# Editing a nanobody against a Clp R domain-containing protein

The target is a Clp R domain-containing protein from the Terrabacteria group.

Target sequence: MQEARTSPRMKRVLERAAEIGWVHTGEPFVGTENVLRALVEDQDGIAASVLRELGVTHRIAERLDQIMSSTSYRTPSRTLHVTPPDE

Starting nanobody, numbered sequentially rather than by an antibody scheme: QVQLQESGGGLVQAGGSLRLSCTTSGFTGDRRSVSWFRQAPGEEREFVGAILWTGGTIYYADSVKGRFTISRDNAKNTFYLQMNSLKTEDTAVYYCAALEFDSDTLTVYTYWGQGTQVTVSS

Structure prediction before any mutation:
């Protein structure tokens, strides 16, 4: 029996996605938008190559950066937001 | 266990400078990203700037760009926030936060310091 393994490229993409999702909020979660943003900048990857072939790479990056920099995105867990983490 | 400790806060006149330190300990590797935040009484926590592990990218909030500089000293496991041309609006408790990614478990960990007070008087 063989299990599927995560490639080194995928691990680097996930690390980058985690940083992208965390940097402006301090919150340790990774959304699909963070993964897509990381994939777009992974220039040697097949995913980025396909997006570049379709001519959408710049527009995706620009739109995602716009969304992730917005106040409503950066405070989606704003229900009585607490100073992170007290324990 | 992982710990972050801010230091270097205090009282300073407007136009002055301070350097904050974020000393990190207990990390299992060198791959850590640090982000600085600040919070004034009655206000939401605000992003100040960050230095990321991947690519060494450094980010700043527009409100501090050109006045604040982030750096690191790997030998001392310390990250710095150099604050110049301070304004009364910079008065806040400043926090550092760190991100660690475990590539074996694909797990994201984040850690926070206790904060250091910066007070800018006119």

All structures and binding changes here are computed predictions, not observations.

## Round 1: F101L+S103D+L106G

Q: In the binder's CDR3, F101 touches target L14 and E15, S103 makes a backbone hydrogen bond to target K11, and L106 meets target L14. Would F101L+S103D+L106G bind more strongly or more weakly?

A: Far more weakly, by prediction, and no reliable pose emerges. Trimming two hydrophobic side chains may uncover target L14, though no edit is isolated.

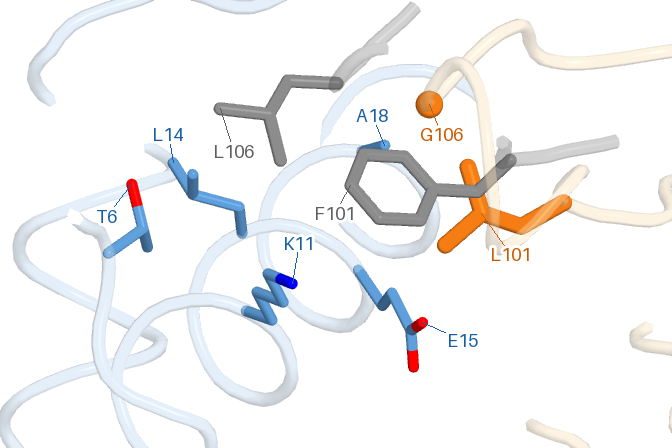
F101L and L106G near target L14 and E15, with old side chains gray, new ones orange and target residues blue. Each close-up shows one of several predicted models, with close polar atoms joined by dashes; the text goes by what most predictions agree on, which may be fewer bonds.

## Round 2: T54R+S103W

Q: CDR2's T54 hydrogen-bonds to target R16 and E19, and binder S103 to target K11. Would T54R+S103W disrupt binding?

A: Yes, predicted binding falls. In a shifted pose, W103 lies against target K11, L14 and E15. R54 loses the bonds to target E19 and approaches target R12 and R16, which probably repel it.

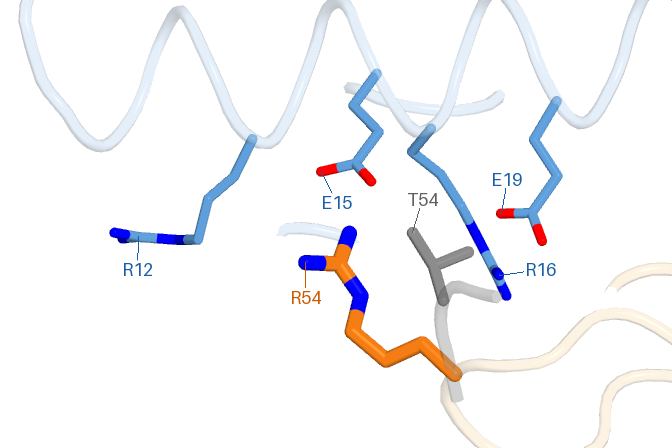
T54R among target R12, R16 and E19.

## Round 3: L99Q

Q: CDR3's L99 rests against target E19 and W22. Is L99Q tolerated without loss of affinity?

A: No, modelled affinity drops. Q99 keeps only target W22, and the loop loses contacts with target K11 and L14. A nonpolar side chain may seat CDR3 better.

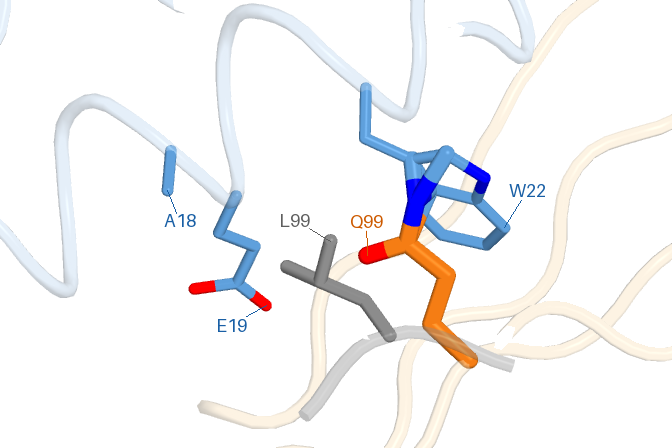
L99Q beside target A18, E19 and W22.

## Round 4: L52W

Q: CDR2's L52 nestles against target E19, W22 and V23. Does L52W make a better binder than the parent, the best design so far?

A: No, it is predicted to be poorer. W52 reaches the same residues, but binder S33 loses target W22, and binder S35 its bond to target V23. The larger ring probably displaces its neighbours.

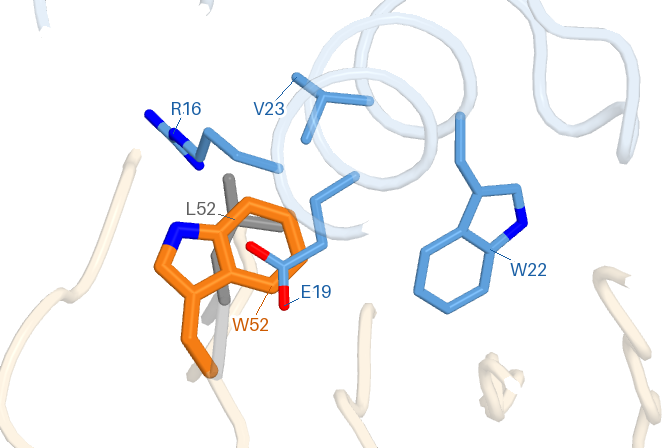
L52W with target E19, W22 and V23.

## Round 5: S103R+T110E

Q: In CDR3, S103 bonds to target K11 and T110 touches target P28. Is S103R+T110E harmful or helpful?

A: Harmful, the model suggests. R103 gains a salt bridge to target E15, and E110 a hydrogen bond to target W22. Binder S35 and F37 lose contacts along target V23 to T25, perhaps outweighing those gains.

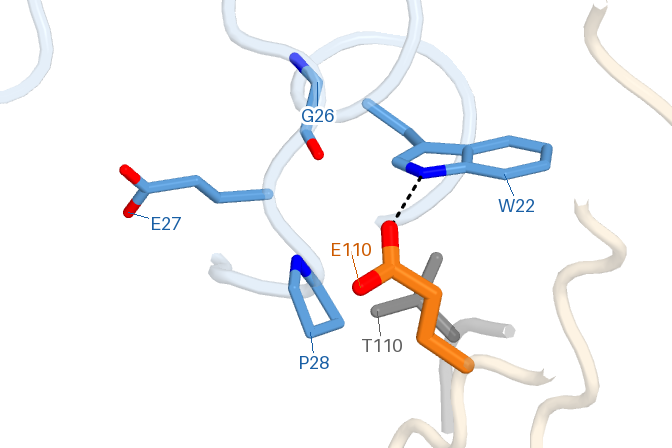
T110E near target W22, E27 and P28.

## Round 6: T54Y

Q: Binder T54 touches target E15 while bonding to target R16 and E19. Would T54Y be a stronger or weaker candidate?

A: Weaker, as computed. The pose moves, and Y54 holds only a backbone hydrogen bond to target R16. Tyrosine seems too large for this polar niche.

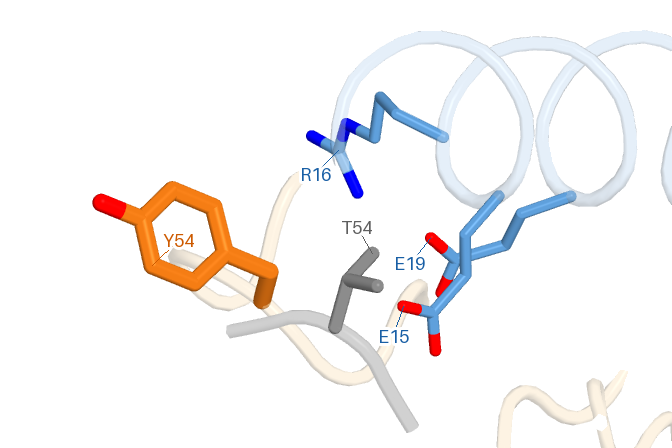
T54Y beside target E15, R16 and E19.

## Round 7: S103L

Q: Binder S103 offers just its backbone hydrogen bond to target K11. Would S103L disrupt binding?

A: No, it enhances predicted binding and becomes the parent. L103 leans on target K11 and E15, and binder F101 gains target A18. Leucine probably exploits the nonpolar stems of those charged side chains.

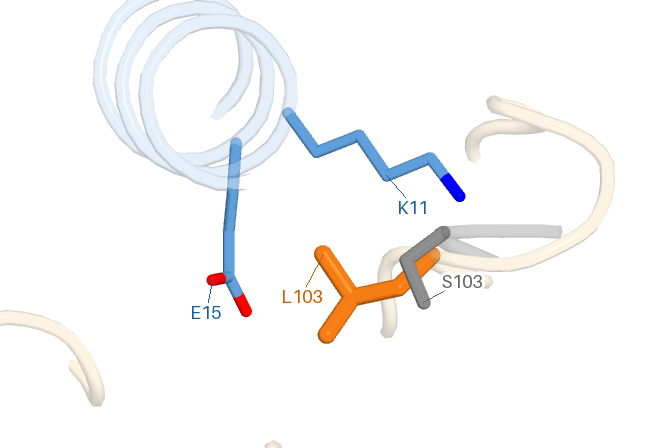
S103L with target K11 and E15.

## Round 8: W53S+L103E+T110Q

Q: CDR2's W53 has a backbone hydrogen bond to target E19. Binder L103 touches target K11 and E15, and binder T110 target W22 and P28. Is W53S+L103E+T110Q tolerated?

A: No, computed affinity falls sharply. The binder shifts, with S53 hydrogen-bonding to target E19 and Q110 to target W22. E103 nears target E15, which loses its salt bridge to binder R31, so repulsion may contribute.

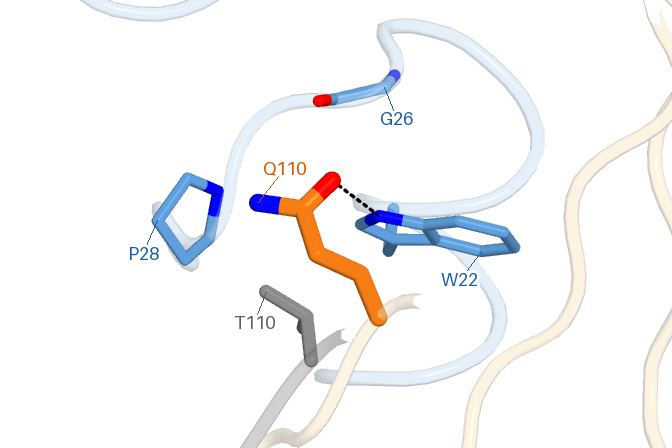
T110Q near target W22, G26 and P28.

## Round 9: T110Q

Q: Binder T110 sits against target W22 and P28. Does T110Q alone beat the parent?

A: No, it is modelled as a poorer binder. Q110 keeps target P28 but loses target W22. Binder S35 and F37 shed contacts as in round 5, suggesting that a longer side chain unsettles this edge.

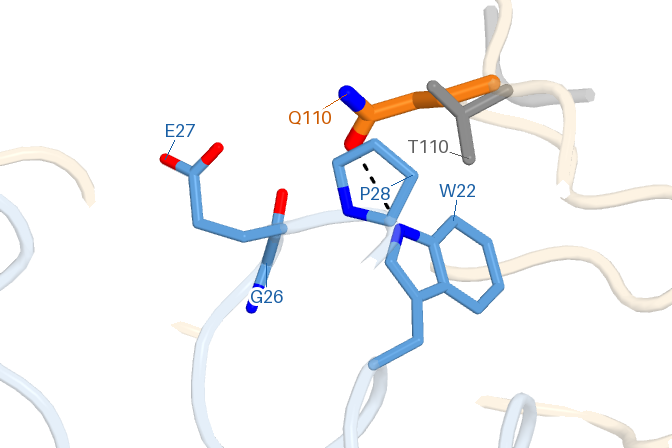
T110Q alongside target W22, G26, E27 and P28.

## Round 10: T57D+L99E

Q: CDR2's T57 hydrogen-bonds to target R16, and binder L99 touches target E19 and W22. Is T57D+L99E harmful or helpful?

A: Very harmful, by prediction, leaving no dependable pose. Placing E99 beside the target's acidic E19 is a plausible cause, although the edits are not separated.

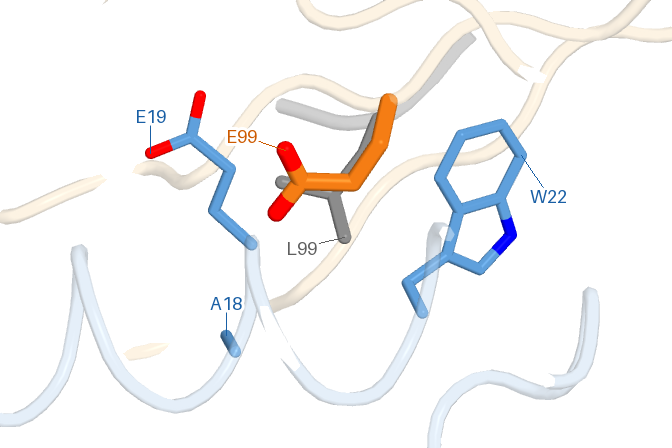
L99E near target A18, E19 and W22.

## Round 11: A97L+F101K

Q: In CDR3, A97 grazes target W22, and F101 covers target L14, E15 and A18. Would A97L+F101K be stronger or weaker?

A: Much weaker, the model predicts. In an altered pose, L97 only brushes target W22 and G26. K101 forms a salt bridge with target E15 while binder R31 loses its own, probably poor compensation for the missing aromatic ring.

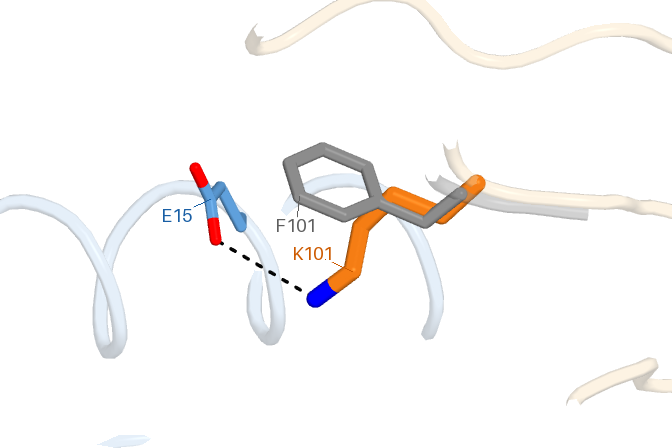
F101K and target E15, with the old binder laid onto the new pose.

## Round 12: L103E

Q: Binder L103 lies along target K11 and E15. Would L103E alone disrupt binding?

A: Yes, modelled binding weakens. E103 makes only a backbone hydrogen bond to target K11, and binder T54 and T57 lose contacts with target R16. Glutamate likely sacrifices leucine's nonpolar fit while bringing like charge toward target E15.

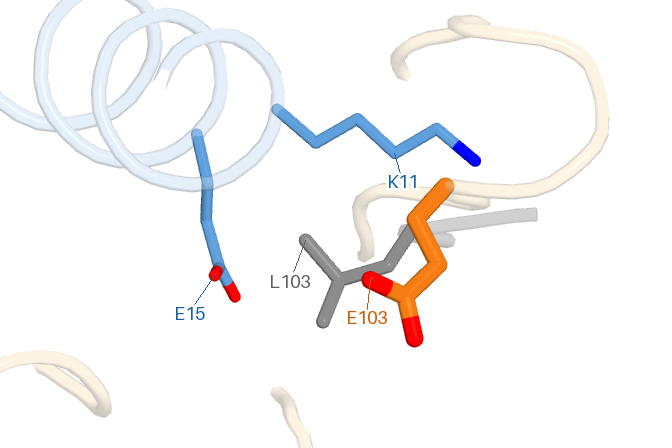
L103E beside target K11 and E15.

## Round 13: T57D+E100Y

Q: Binder T57 hydrogen-bonds to target R16, while CDR3's E100 has no lasting target partner. Is T57D+E100Y tolerated?

A: Yes, predicted affinity even improves, and both edits join the parent. D57 forms a salt bridge with target R16, while Y100 finds no stable contact. Charge pairing is a likely reason, but Y100 could help indirectly. This also points toward L99E as round 10's problem.

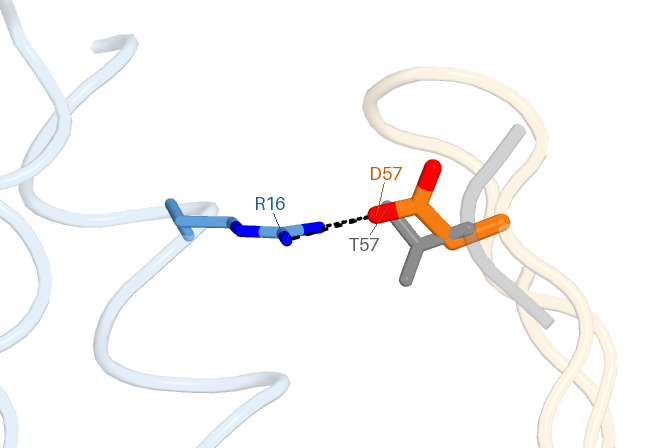
T57D with target R16.

## Round 14: T54S

Q: Binder T54 presses against target E15, R16 and E19, hydrogen-bonding to the latter two. Does T54S bind better than the parent?

A: No, they are predicted to be on par, so T54 stays. Serine loses the close packing but keeps the hydrogen bonds, which apparently matter more than threonine's methyl group.

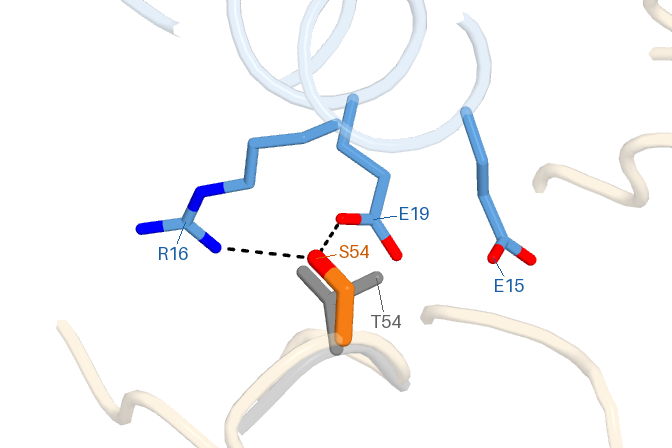
T54S among target E15, R16 and E19.

## Round 15: A50I+L103W

Q: CDR2's A50 skims target V23, and binder L103 now has a backbone hydrogen bond to target K11. Is A50I+L103W harmful or helpful?

A: Severely harmful, as computed. The model cannot place the binder with confidence. Both edits add bulk, so crowding is possible at either site.

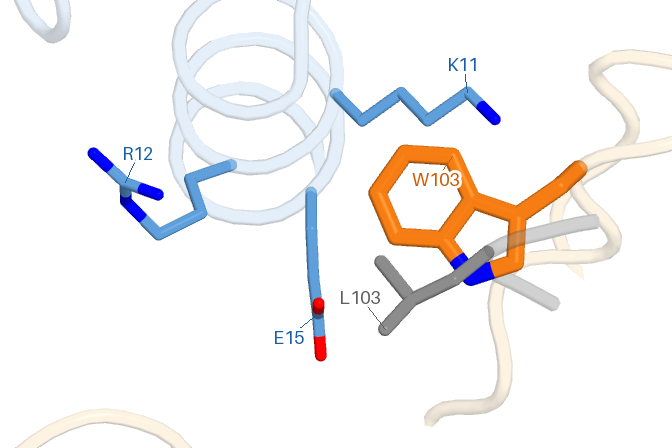
L103W near target K11, R12 and E15.

## Round 16: S33D+V34A+D57F

Q: CDR1's S33 bonds to target E19 and touches target W22, which binder V34 grazes. Binder D57 pairs with target R16. Would S33D+V34A+D57F be stronger or weaker?

A: Far weaker, by prediction, with no trustworthy pose. D33 may repel target E19, and F57 cannot form a salt bridge.

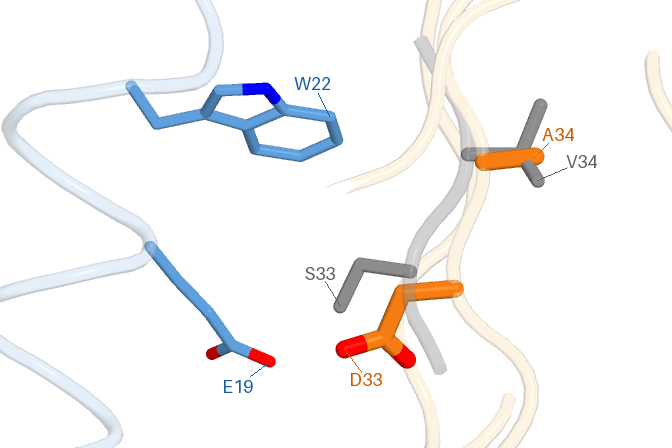
S33D and V34A near target E19 and W22, with the variant laid onto the parent's pose.

## Round 17: A50W+L52I+W53R

Q: In CDR2, A50 brushes target V23, L52 touches target E19 and V23, and W53 makes a backbone bond to target E19. Would A50W+L52I+W53R disrupt binding?

A: Yes, expected binding drops steeply, and the pose is uncertain. W50 might crowd target V23, but there are no contacts to confirm it.

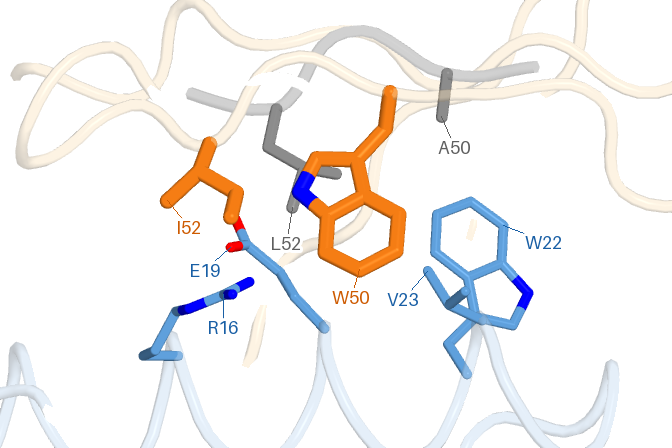
L52I and A50W near target E19, W22 and V23.

## Round 18: G55R+D104E+T110Q

Q: CDR2's G55 and CDR3's D104 lack consistent target contacts, while binder T110 touches target W22 and P28. Is G55R+D104E+T110Q tolerated?

A: Yes, modelled affinity improves, and all three enter the parent. The binder repositions, with R55 lying against target E41 and, despite their like charge, target R16. Q110 touches target P28 and hydrogen-bonds to the backbone of target G26, while E104 remains unengaged. Since T110Q alone fares worse, its effect may depend on the accompanying edits and pose.

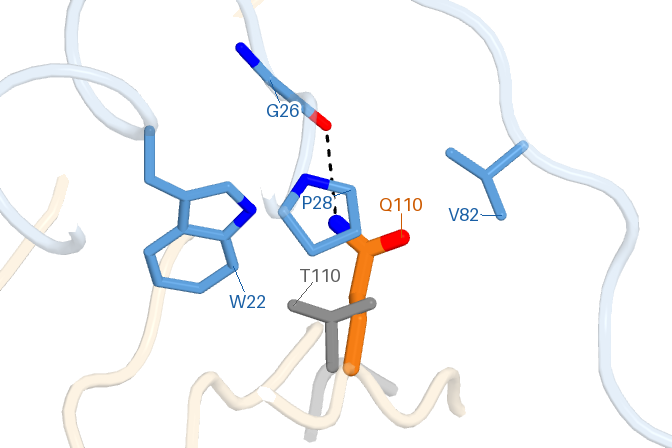
T110Q among target W22, G26, P28 and V82.

## Round 19: A50F+T54R+F101R

Q: Binder A50 grazes target V23, binder T54 bonds to target E19, and binder F101 covers target L14 and E15. Does A50F+T54R+F101R outdo the parent?

A: No, it is predicted to be far poorer, without a credible pose. Crowding, lost hydrogen bonds and lost hydrophobic cover could each contribute.

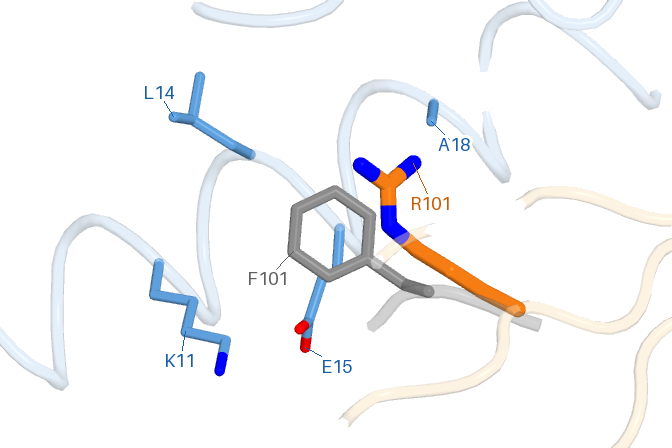
F101R near target K11, L14, E15 and A18.

## What this target wants

The best design comes from round 18. It carries G55R+T57D+E100Y+S103L+D104E+T110Q and is predicted to bind far better than the start.

Final sequence: QVQLQESGGGLVQAGGSLRLSCTTSGFTGDRRSVSWFRQAPGEEREFVGAILWTRGDIYYADSVKGRFTISRDNAKNTFYLQMNSLKTEDTAVYYCAALYFDLETLTVYQYWGQGTQVTVSS

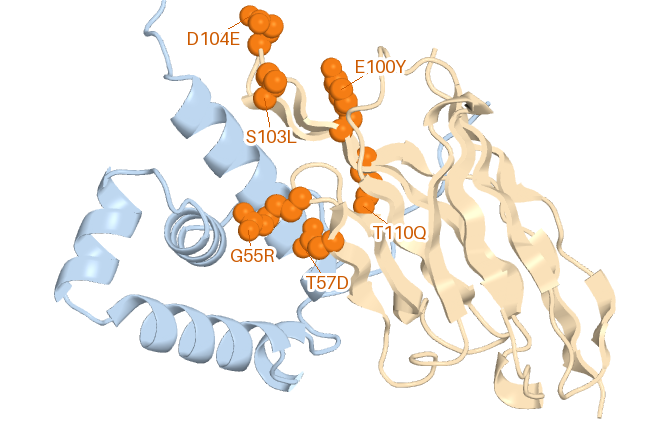
The final complex, with the target pale blue, the binder pale orange and side chains changed from the start as orange spheres.

The predictions favor hydrophobic CDR3 side chains along the target's helix: binder L99 against target A18 and W22, binder F101 over target L14 and E15, and binder L103 along target K11. Binder L52 covers target E19 and V23, where leucine does better than tryptophan.

They also favor small hydroxyl-bearing residues at binder positions 33 and 54 to hydrogen-bond with target E19, and complementary charges, with binder R31 facing target E15 and binder D57 facing target R16. The gains involving binder D57, R55 and Q110 come only in combinations, so none earns credit alone.

The predictions disfavor bulk at binder position 54, polar replacements at 99 and glutamate at 103. Larger residues at binder position 50 and positive charges at 101 also look risky, although they appear only alongside other edits. A new salt bridge or hydrogen bond is best weighed against the contacts lost elsewhere.